The target is an RNA polymerase sigma-70 region 4 domain-containing protein from Actinomycetota.

Target sequence: MAEDAFLEALTVLETVLADNADRAKLIKRRIARLRASRAKGMLYTESVISEDGPLIVQLVTDSATELDTCGAEVRRTEAQALHDEGLTMAQIAERFGVTRQRVSTLLRQARA

Starting minibinder sequence: SRSQIASSKRNLGILRQLIRRLRRRIRWAEASPKANSPRGKREIRSLKGRLGHAIRLFIYIAERLKAAEAAQ

In silico complex, binder last:
Amino acid sequence: MAEDAFLEALTVLETVLADNADRAKLIKRRIARLRASRAKGMLYTESVISEDGPLIVQLVTDSATELDTCGAEVRRTEAQALHDEGLTMAQIAERFGVTRQRVSTLLRQARA
Amino acid sequence: SRSQIASSKRNLGILRQLIRRLRRRIRWAEASPKANSPRGKREIRSLKGRLGHAIRLFIYIAERLKAAEAAQ
């Protein structure tokens, strides 16, 4: 029936992971071009000017941001789903490797 | 539920940013001198496919959110 919050967050994560896999390939190609240009004596400033689109660091930052935001939502919704199914905050904390107080925060955030 | 509504709003925000990034990458790929190469064409096609999927997911979640808000 209706997709729950944990499954929805996982569906969004799958979408982000597919995009990040493509971006990883782009980053590798950019690194290969940069390495080759440097071997020919090109200045990094010249390489940056000649590249179409964003810098390597911008691509890495985009991937990290996407995973961070998606990961945070997965963590919140997983904690809520486990708690709804009867795990205590202490049990969730042990599984997540965090404090009970942190789990309490996750559950409040999931409801906000 | 309230938790579901809050989560869906955050997920729509995540997808909105993903869609903006995909559109930017498509613009850059299409503007490249390499756009018409076999690799360039494959990249643009793949990005457009990912964009379409992300938009469909966004609409799906947005419709569910609207229905959930109406039921409160």

All structures and binding outcomes here come from a predictive model, and none has been measured.

What happens when the starting binder, which serves as the first reference, takes the substitutions I14H and W28L?

Result: Predicted affinity is far lower. In the reference, both residues lie in the binder's first helix, I14 against target V12 and T69, and W28 against target G53 and P54. The variant cannot be placed reliably on the target. Losing nonpolar surface at both sites is a plausible cause, though their effects cannot be separated.

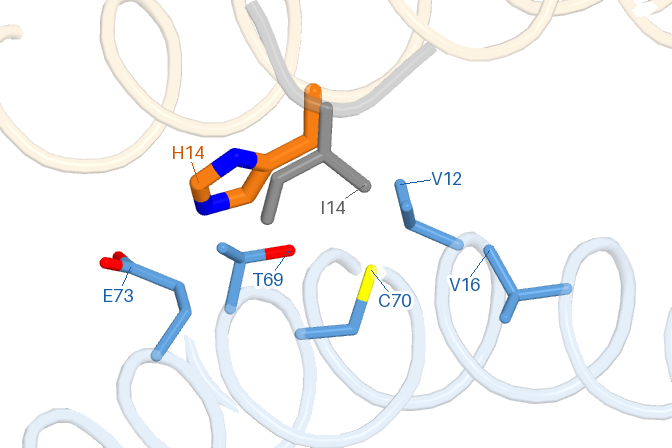
I14H is shown near target V12, T69 and C70, with the old side chain gray, the new one orange and target residues blue. Only one of the repeated predictions is pictured each time, with dashes for its possible hydrogen bonds; the discussion ignores those that don't recur across predictions.

What do R10N and L18K do in the first helix?

Result: The pair is computed to be unfavorable. Binder R10 forms a salt bridge with target E73, which asparagine reduces to a hydrogen bond. K18 turns leucine's contact with target D19 into a salt bridge, while binder R25 shifts from D19 to target D22. The lysine may merely displace an existing partner.

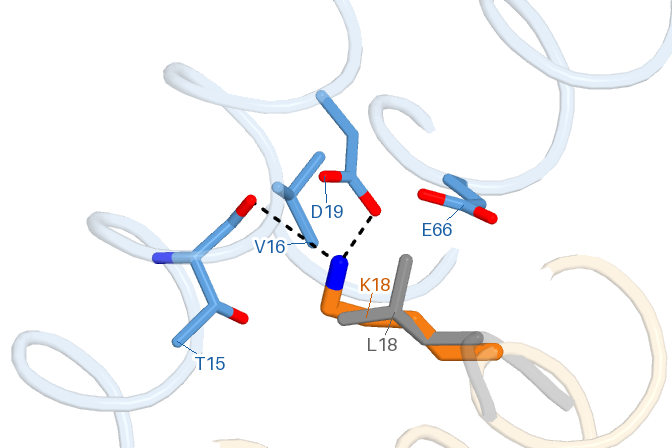
L18K is shown with target T15, V16, D19 and E66.

How does the binder respond to R21N and R50K?

Result: Predicted affinity is lower. R21, in the first helix, pairs with the acidic target residues D62 and E66, whereas the shorter, neutral asparagine only hydrogen-bonds to E66. In the second helix, K50 preserves the salt bridge to target D22, making position 21 the likelier source of the loss.

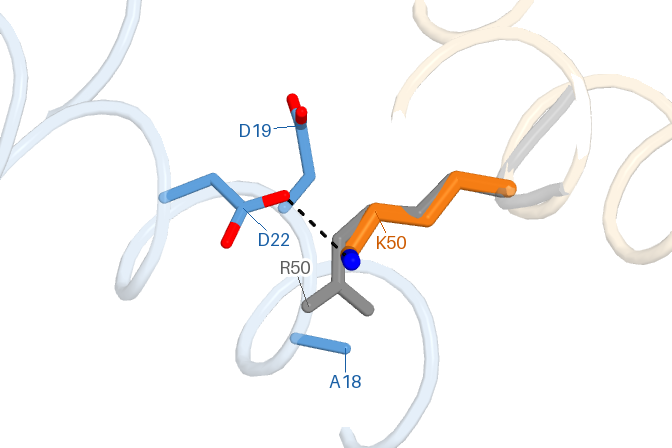
R50K is shown with target A18, D19 and D22.

What follows from A6G and I61S?

Result: This step is computed to be strongly unfavorable. Binder position 6 only grazes target A112 either way, but glycine tends to loosen a helix. In the second helix, serine gives up I61's contact with target E8, and binder S8 and N11 lose their hydrogen bonds to that glutamate. Both substitutions could weaken the structure supporting this end of the interface.

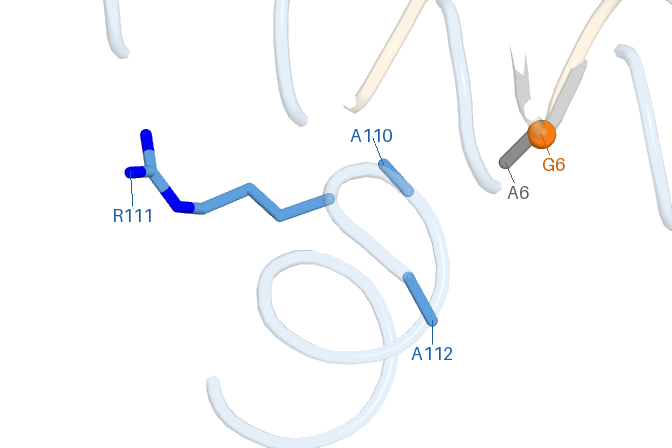
A6G is shown with target A110, R111 and A112.

What about L22M together with R64D?

Result: Predicted affinity is essentially unchanged. Methionine in the first helix lies more closely against target D19. Late in the second helix, aspartate gives up R64's salt bridges to target E3 and E8 and hydrogen-bonds to the backbone of target A2. Those bridges may be dispensable, or the new contacts may offset them.

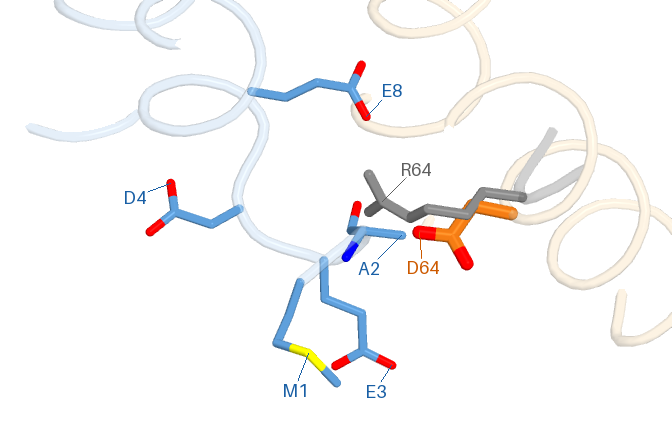
R64D is shown with target A2, E3 and E8.

How do S46N and R50H fare in the second helix?

Result: They are computed to be about neutral. N46 loses serine's hydrogen bond to target D22, while H50 replaces arginine's salt bridge to D22 with a hydrogen bond and also rests against target D19. A polar partner for D22 apparently suffices here.

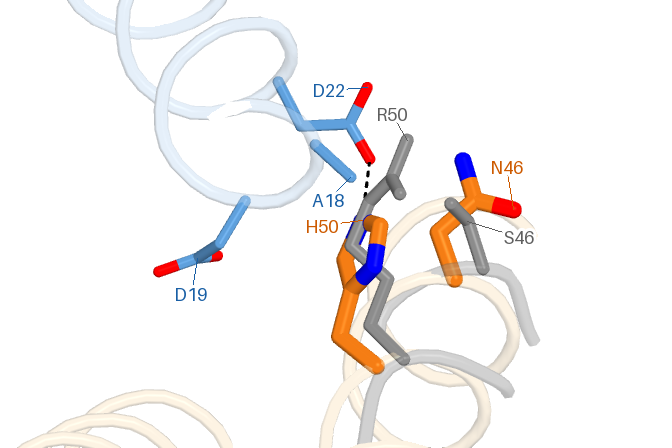
R50H and S46N are shown with target A18, D19 and D22.

What is the effect of R10I with R64Q?

Result: Predicted affinity is much lower. Binder I10 still touches target E73 but cannot pair with its charge, and Q64 abandons target E3 and E8. Since the R64 salt bridges were lost earlier without a net cost, position 10 is the stronger suspect.

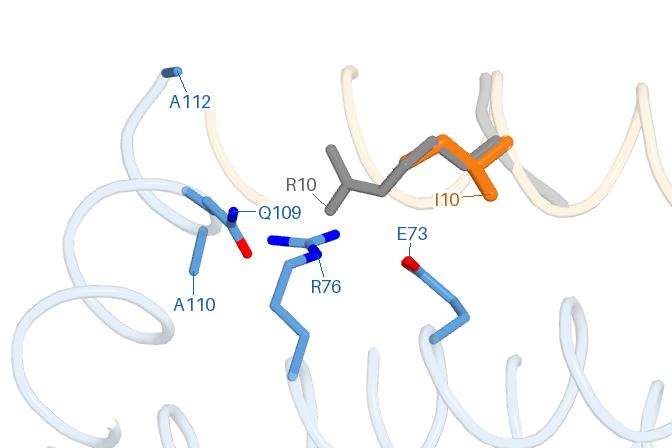
R10I is shown with target E73, R76 and Q109.

What happens with R10V and I61F?

Result: The combination is computed to be highly unfavorable. Valine also removes the salt bridge to target E73, and binder S7 loses its hydrogen bond there. F61 touches target V12 as well as E8, though its bulk could carry its own cost. The recurring losses suggest that E73 needs a positive partner.

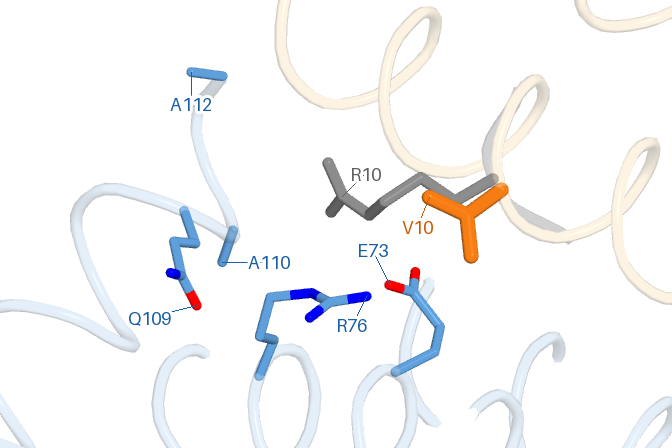
R10V is shown with target E73, R76 and Q109.

What do R2K and Q4M do at the start of the binder?

Result: Predicted affinity stays about level. Neither arginine nor lysine at position 2 makes a lasting target contact. Methionine settles against target D4, A5 and E8, where glutamine made only glancing contact, but the extra packing brings no evident gain.

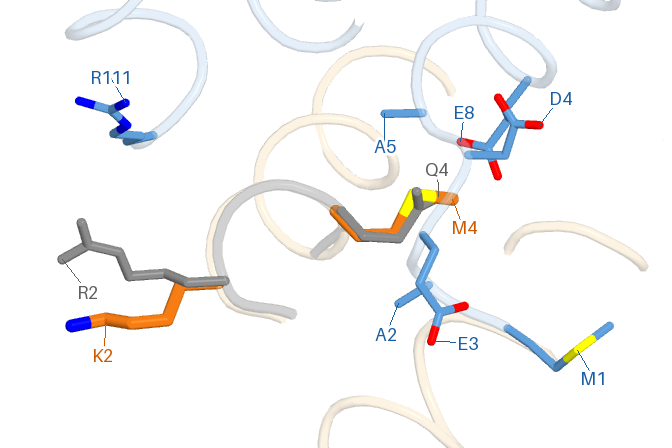
Q4M and R2K are shown with target D4, A5, E8 and R111.

How does the design respond to L15Y and H53R?

Result: Predicted affinity is sharply lower. Y15, in the first helix, keeps leucine's contact with target V12 and adds a hydrogen bond to target T15. Across in the second helix, H53 had hydrogen-bonded to that threonine, but R53 finds no stable partner. Binder L57 also leaves V12, and R50 loses its salt bridge to target D22. The larger side chains may disturb a close fit.

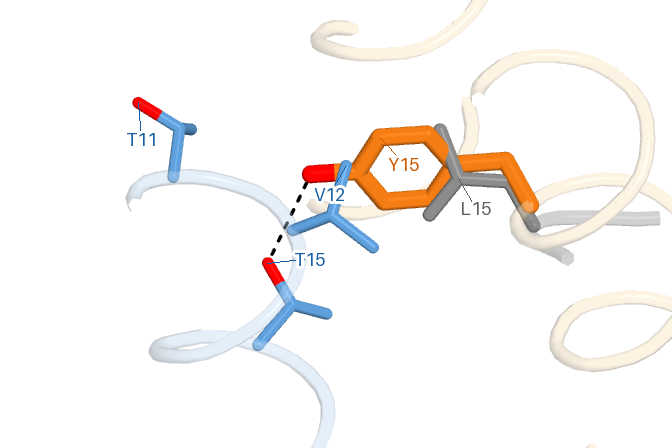
L15Y is shown with target T11, V12 and T15.

What comes of R2V and R25Q?

Result: The step is computed to be unfavorable. Binder V2 merely brushes target R111. Q25, in the first helix, replaces arginine's potential repulsion from target R23 with a hydrogen bond, but surrenders the salt bridge to target D19. That bridge probably matters more than the repulsion.

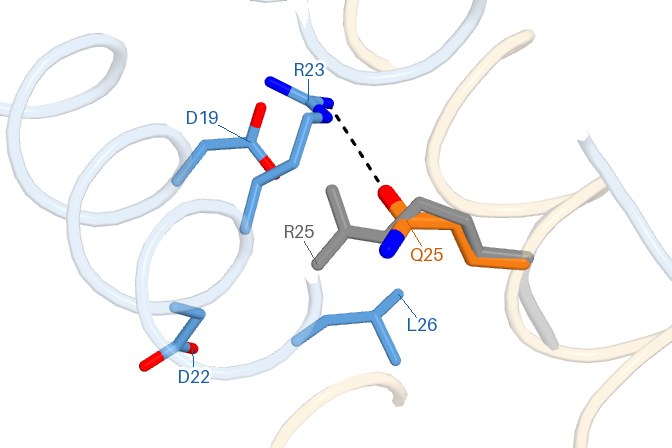
R25Q is shown with target D19, D22 and R23.

What do E43D and S46Q do in the second helix?

Result: Predicted affinity is higher, and this design becomes the reference. The shorter D43 retains the salt bridge to target R29. Q46 keeps serine's hydrogen bond to target D22 and is long enough to lie against that residue too. This closer fit may explain the gain, although neither substitution is tested alone.

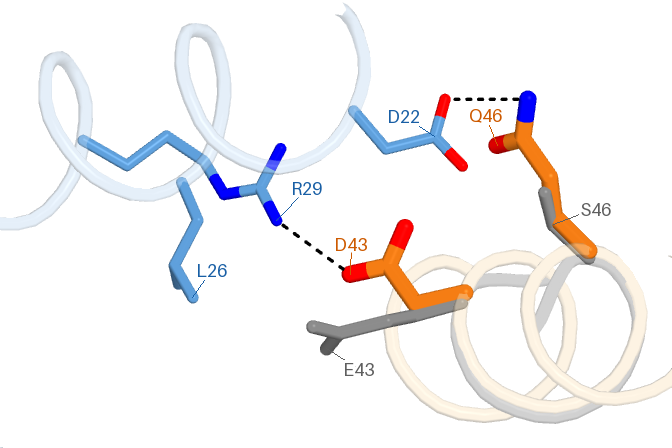
E43D and S46Q are shown with target D22, L26 and R29.

How do L22F and Y60L fare?

Result: Together they are computed to be unfavorable. Binder F22 presses against target D19, while L60 loses tyrosine's faint contact with target M1. Binder R21 also loses its salt bridge to target D62, so the aromatic ring next door may be displacing a useful side chain.

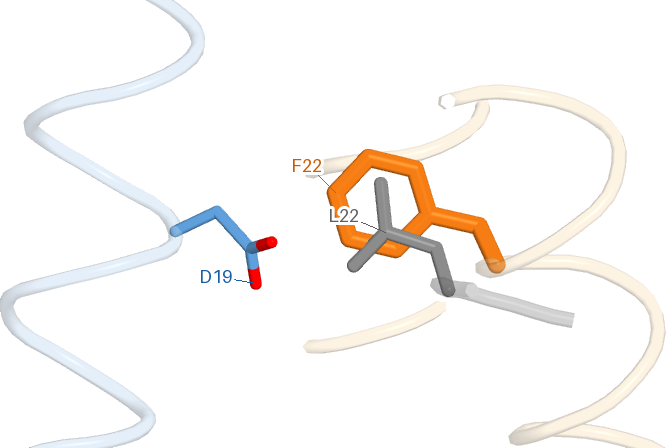
L22F is shown with target D19.

What happens when Q4M is paired with R39E?

Result: Predicted affinity is about the same. Binder M4 lies against target D4, A5 and E8, giving up glutamine's hydrogen bond to the A5 backbone. In the second helix, R39 sits beside the like-charged target R29. Glutamate removes that pairing but makes no lasting contact, so the charge reversal yields no new salt bridge.

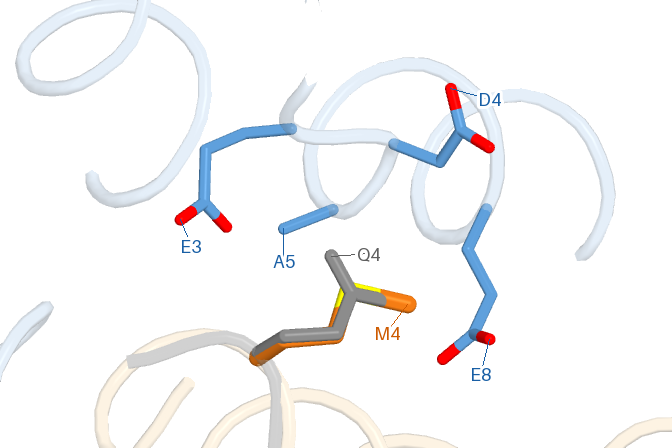
Q4M is shown with target D4, A5 and E8.

What is the effect of I14Q with Q46Y?

Result: Predicted affinity is far lower. Binder Q14 touches target T69 and C70 but loses isoleucine's nonpolar contact with V12. Y46 still hydrogen-bonds to target D22, yet nearby D43 loses its salt bridge to target R29. Either substitution could be responsible, though both polar replacements of I14 accompany large losses, suggesting a hydrophobic preference.

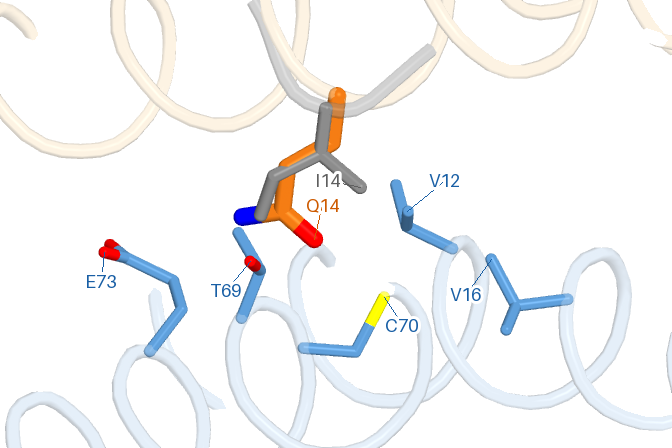
I14Q is shown with target V12, T69 and C70.

What do S8R and L22I do in the first helix?

Result: The pair is computed to be favorable and is carried into a new reference. R8 turns serine's hydrogen bond with target E8 into a salt bridge, and I22 fits against target D19 more closely than leucine. Binder N11 and I61 lose their contacts with E8. Better charge matching plausibly contributes, but the credit cannot be divided.

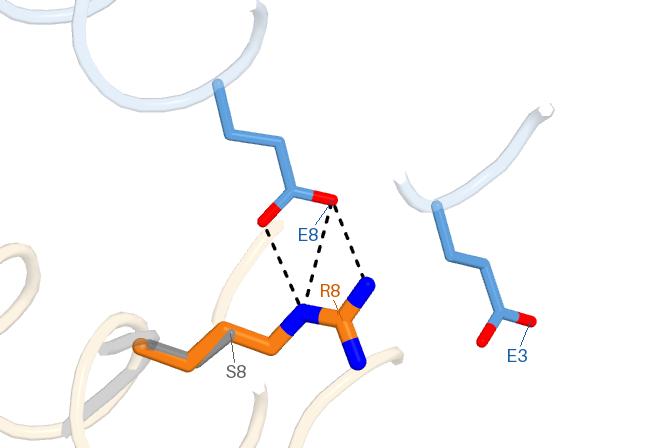
S8R is shown with target E3 and E8.

How does the binder respond to D43N and R50E?

Result: This step is computed to be very unfavorable. Neutral N43 loses the salt bridge to target R29. E50 replaces an attraction to target D22 with a negative charge beside both D19 and D22. Repulsion is a likely contributor, consistent with histidine being tolerated at position 50.

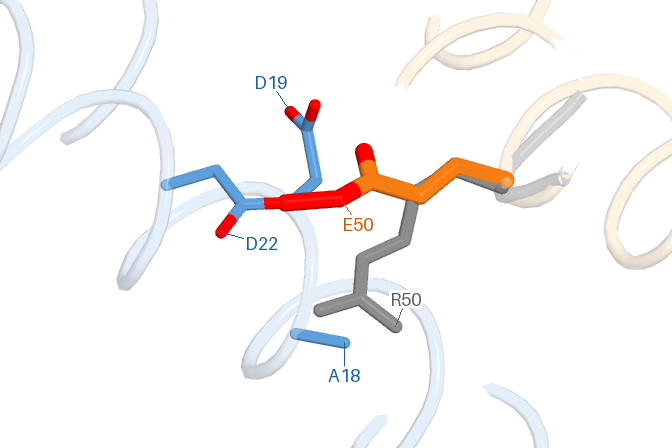
R50E is shown with target A18, D19 and D22.

What follows from L18F and D43E?

Result: Predicted affinity shows no clear change. Binder F18 keeps leucine's contacts with target T15, V16 and D19 and extends to E66. E43 loses the salt bridge to target R29 and only skims L26. The effects may cancel, or both may be small.

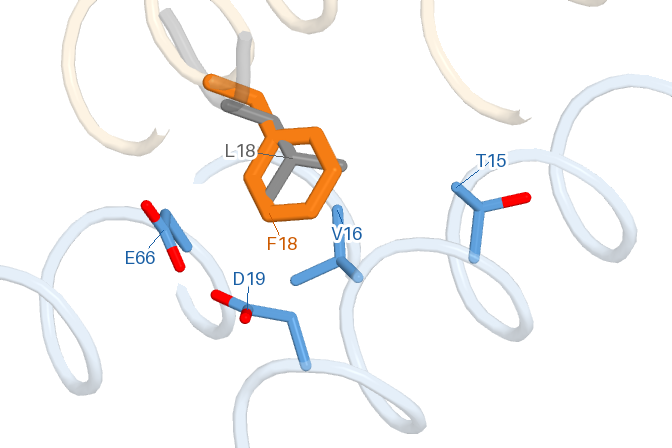
L18F is shown with target T15, V16, D19 and E66.

What happens with S3E and Q4M?

Result: Predicted affinity is higher, and both substitutions are kept. Binder S3 hydrogen-bonds to the backbone of target A110, whereas the new glutamate lies against target A5 and Q80, despite the like charge of nearby D84. M4 rests on target E3, D4 and A5. Q4M appeared in earlier neutral steps, which points toward S3E or the combination, though the contacts do not fully explain the gain.

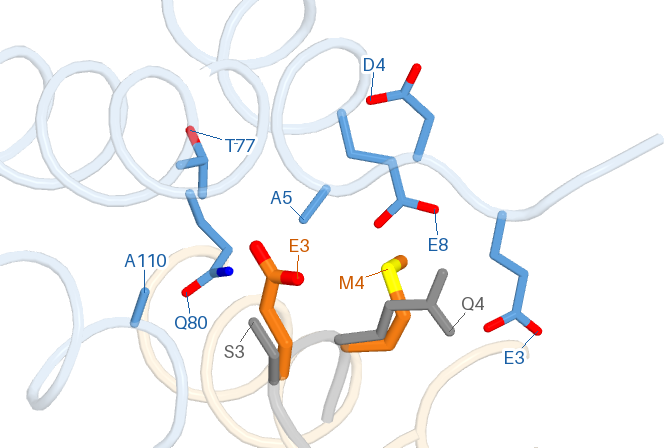
S3E and Q4M are shown with target E3, D4, A5 and Q80.

This last design is the best overall. It carries S3E, Q4M, S8R, L22I, E43D and S46Q, its interface is modelled with confidence, and its predicted affinity is far higher than that of the starting binder.

Final sequence: SREMIASRKRNLGILRQLIRRIRRRIRWAEASPKANSPRGKRDIRQLKGRLGHAIRLFIYIAERLKAAEAAQ

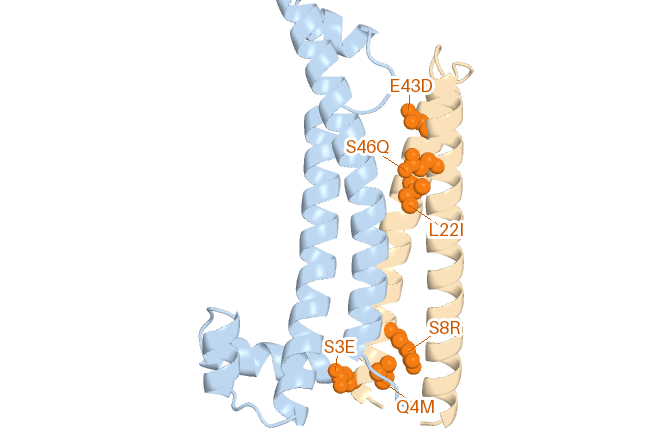
The final complex is shown with the target pale blue, the binder pale orange and side chains that differ from the start as orange spheres.

So what does this target want from a binder?

The predictions favor positive side chains along the binder's first helix, facing the target's acidic residues: R8 at E8, R10 at E73, R21 at D62 and E66, and R25 at D19. They also favor retaining nonpolar binder residues I14, L15 and L57 around target V12 and T69, with W28 against target G53 and P54. In the second helix, the preferred arrangement has H53 at target T15, glutamine at 46 and arginine or histidine at 50 beside target D22, and aspartate at 43 opposite target R29. Binder E3, M4 and I22 complete the best design.

Because substitutions were tested in pairs, these individual preferences remain inferences. The predictions argue against removing the positive charge at binder positions 10, 21 or 25, making position 14 polar, placing an acid at 50, enlarging 15 and 53 together, or combining glycine at 6 with serine at 61. Extra contacts are not expected to help by themselves if they displace established ones.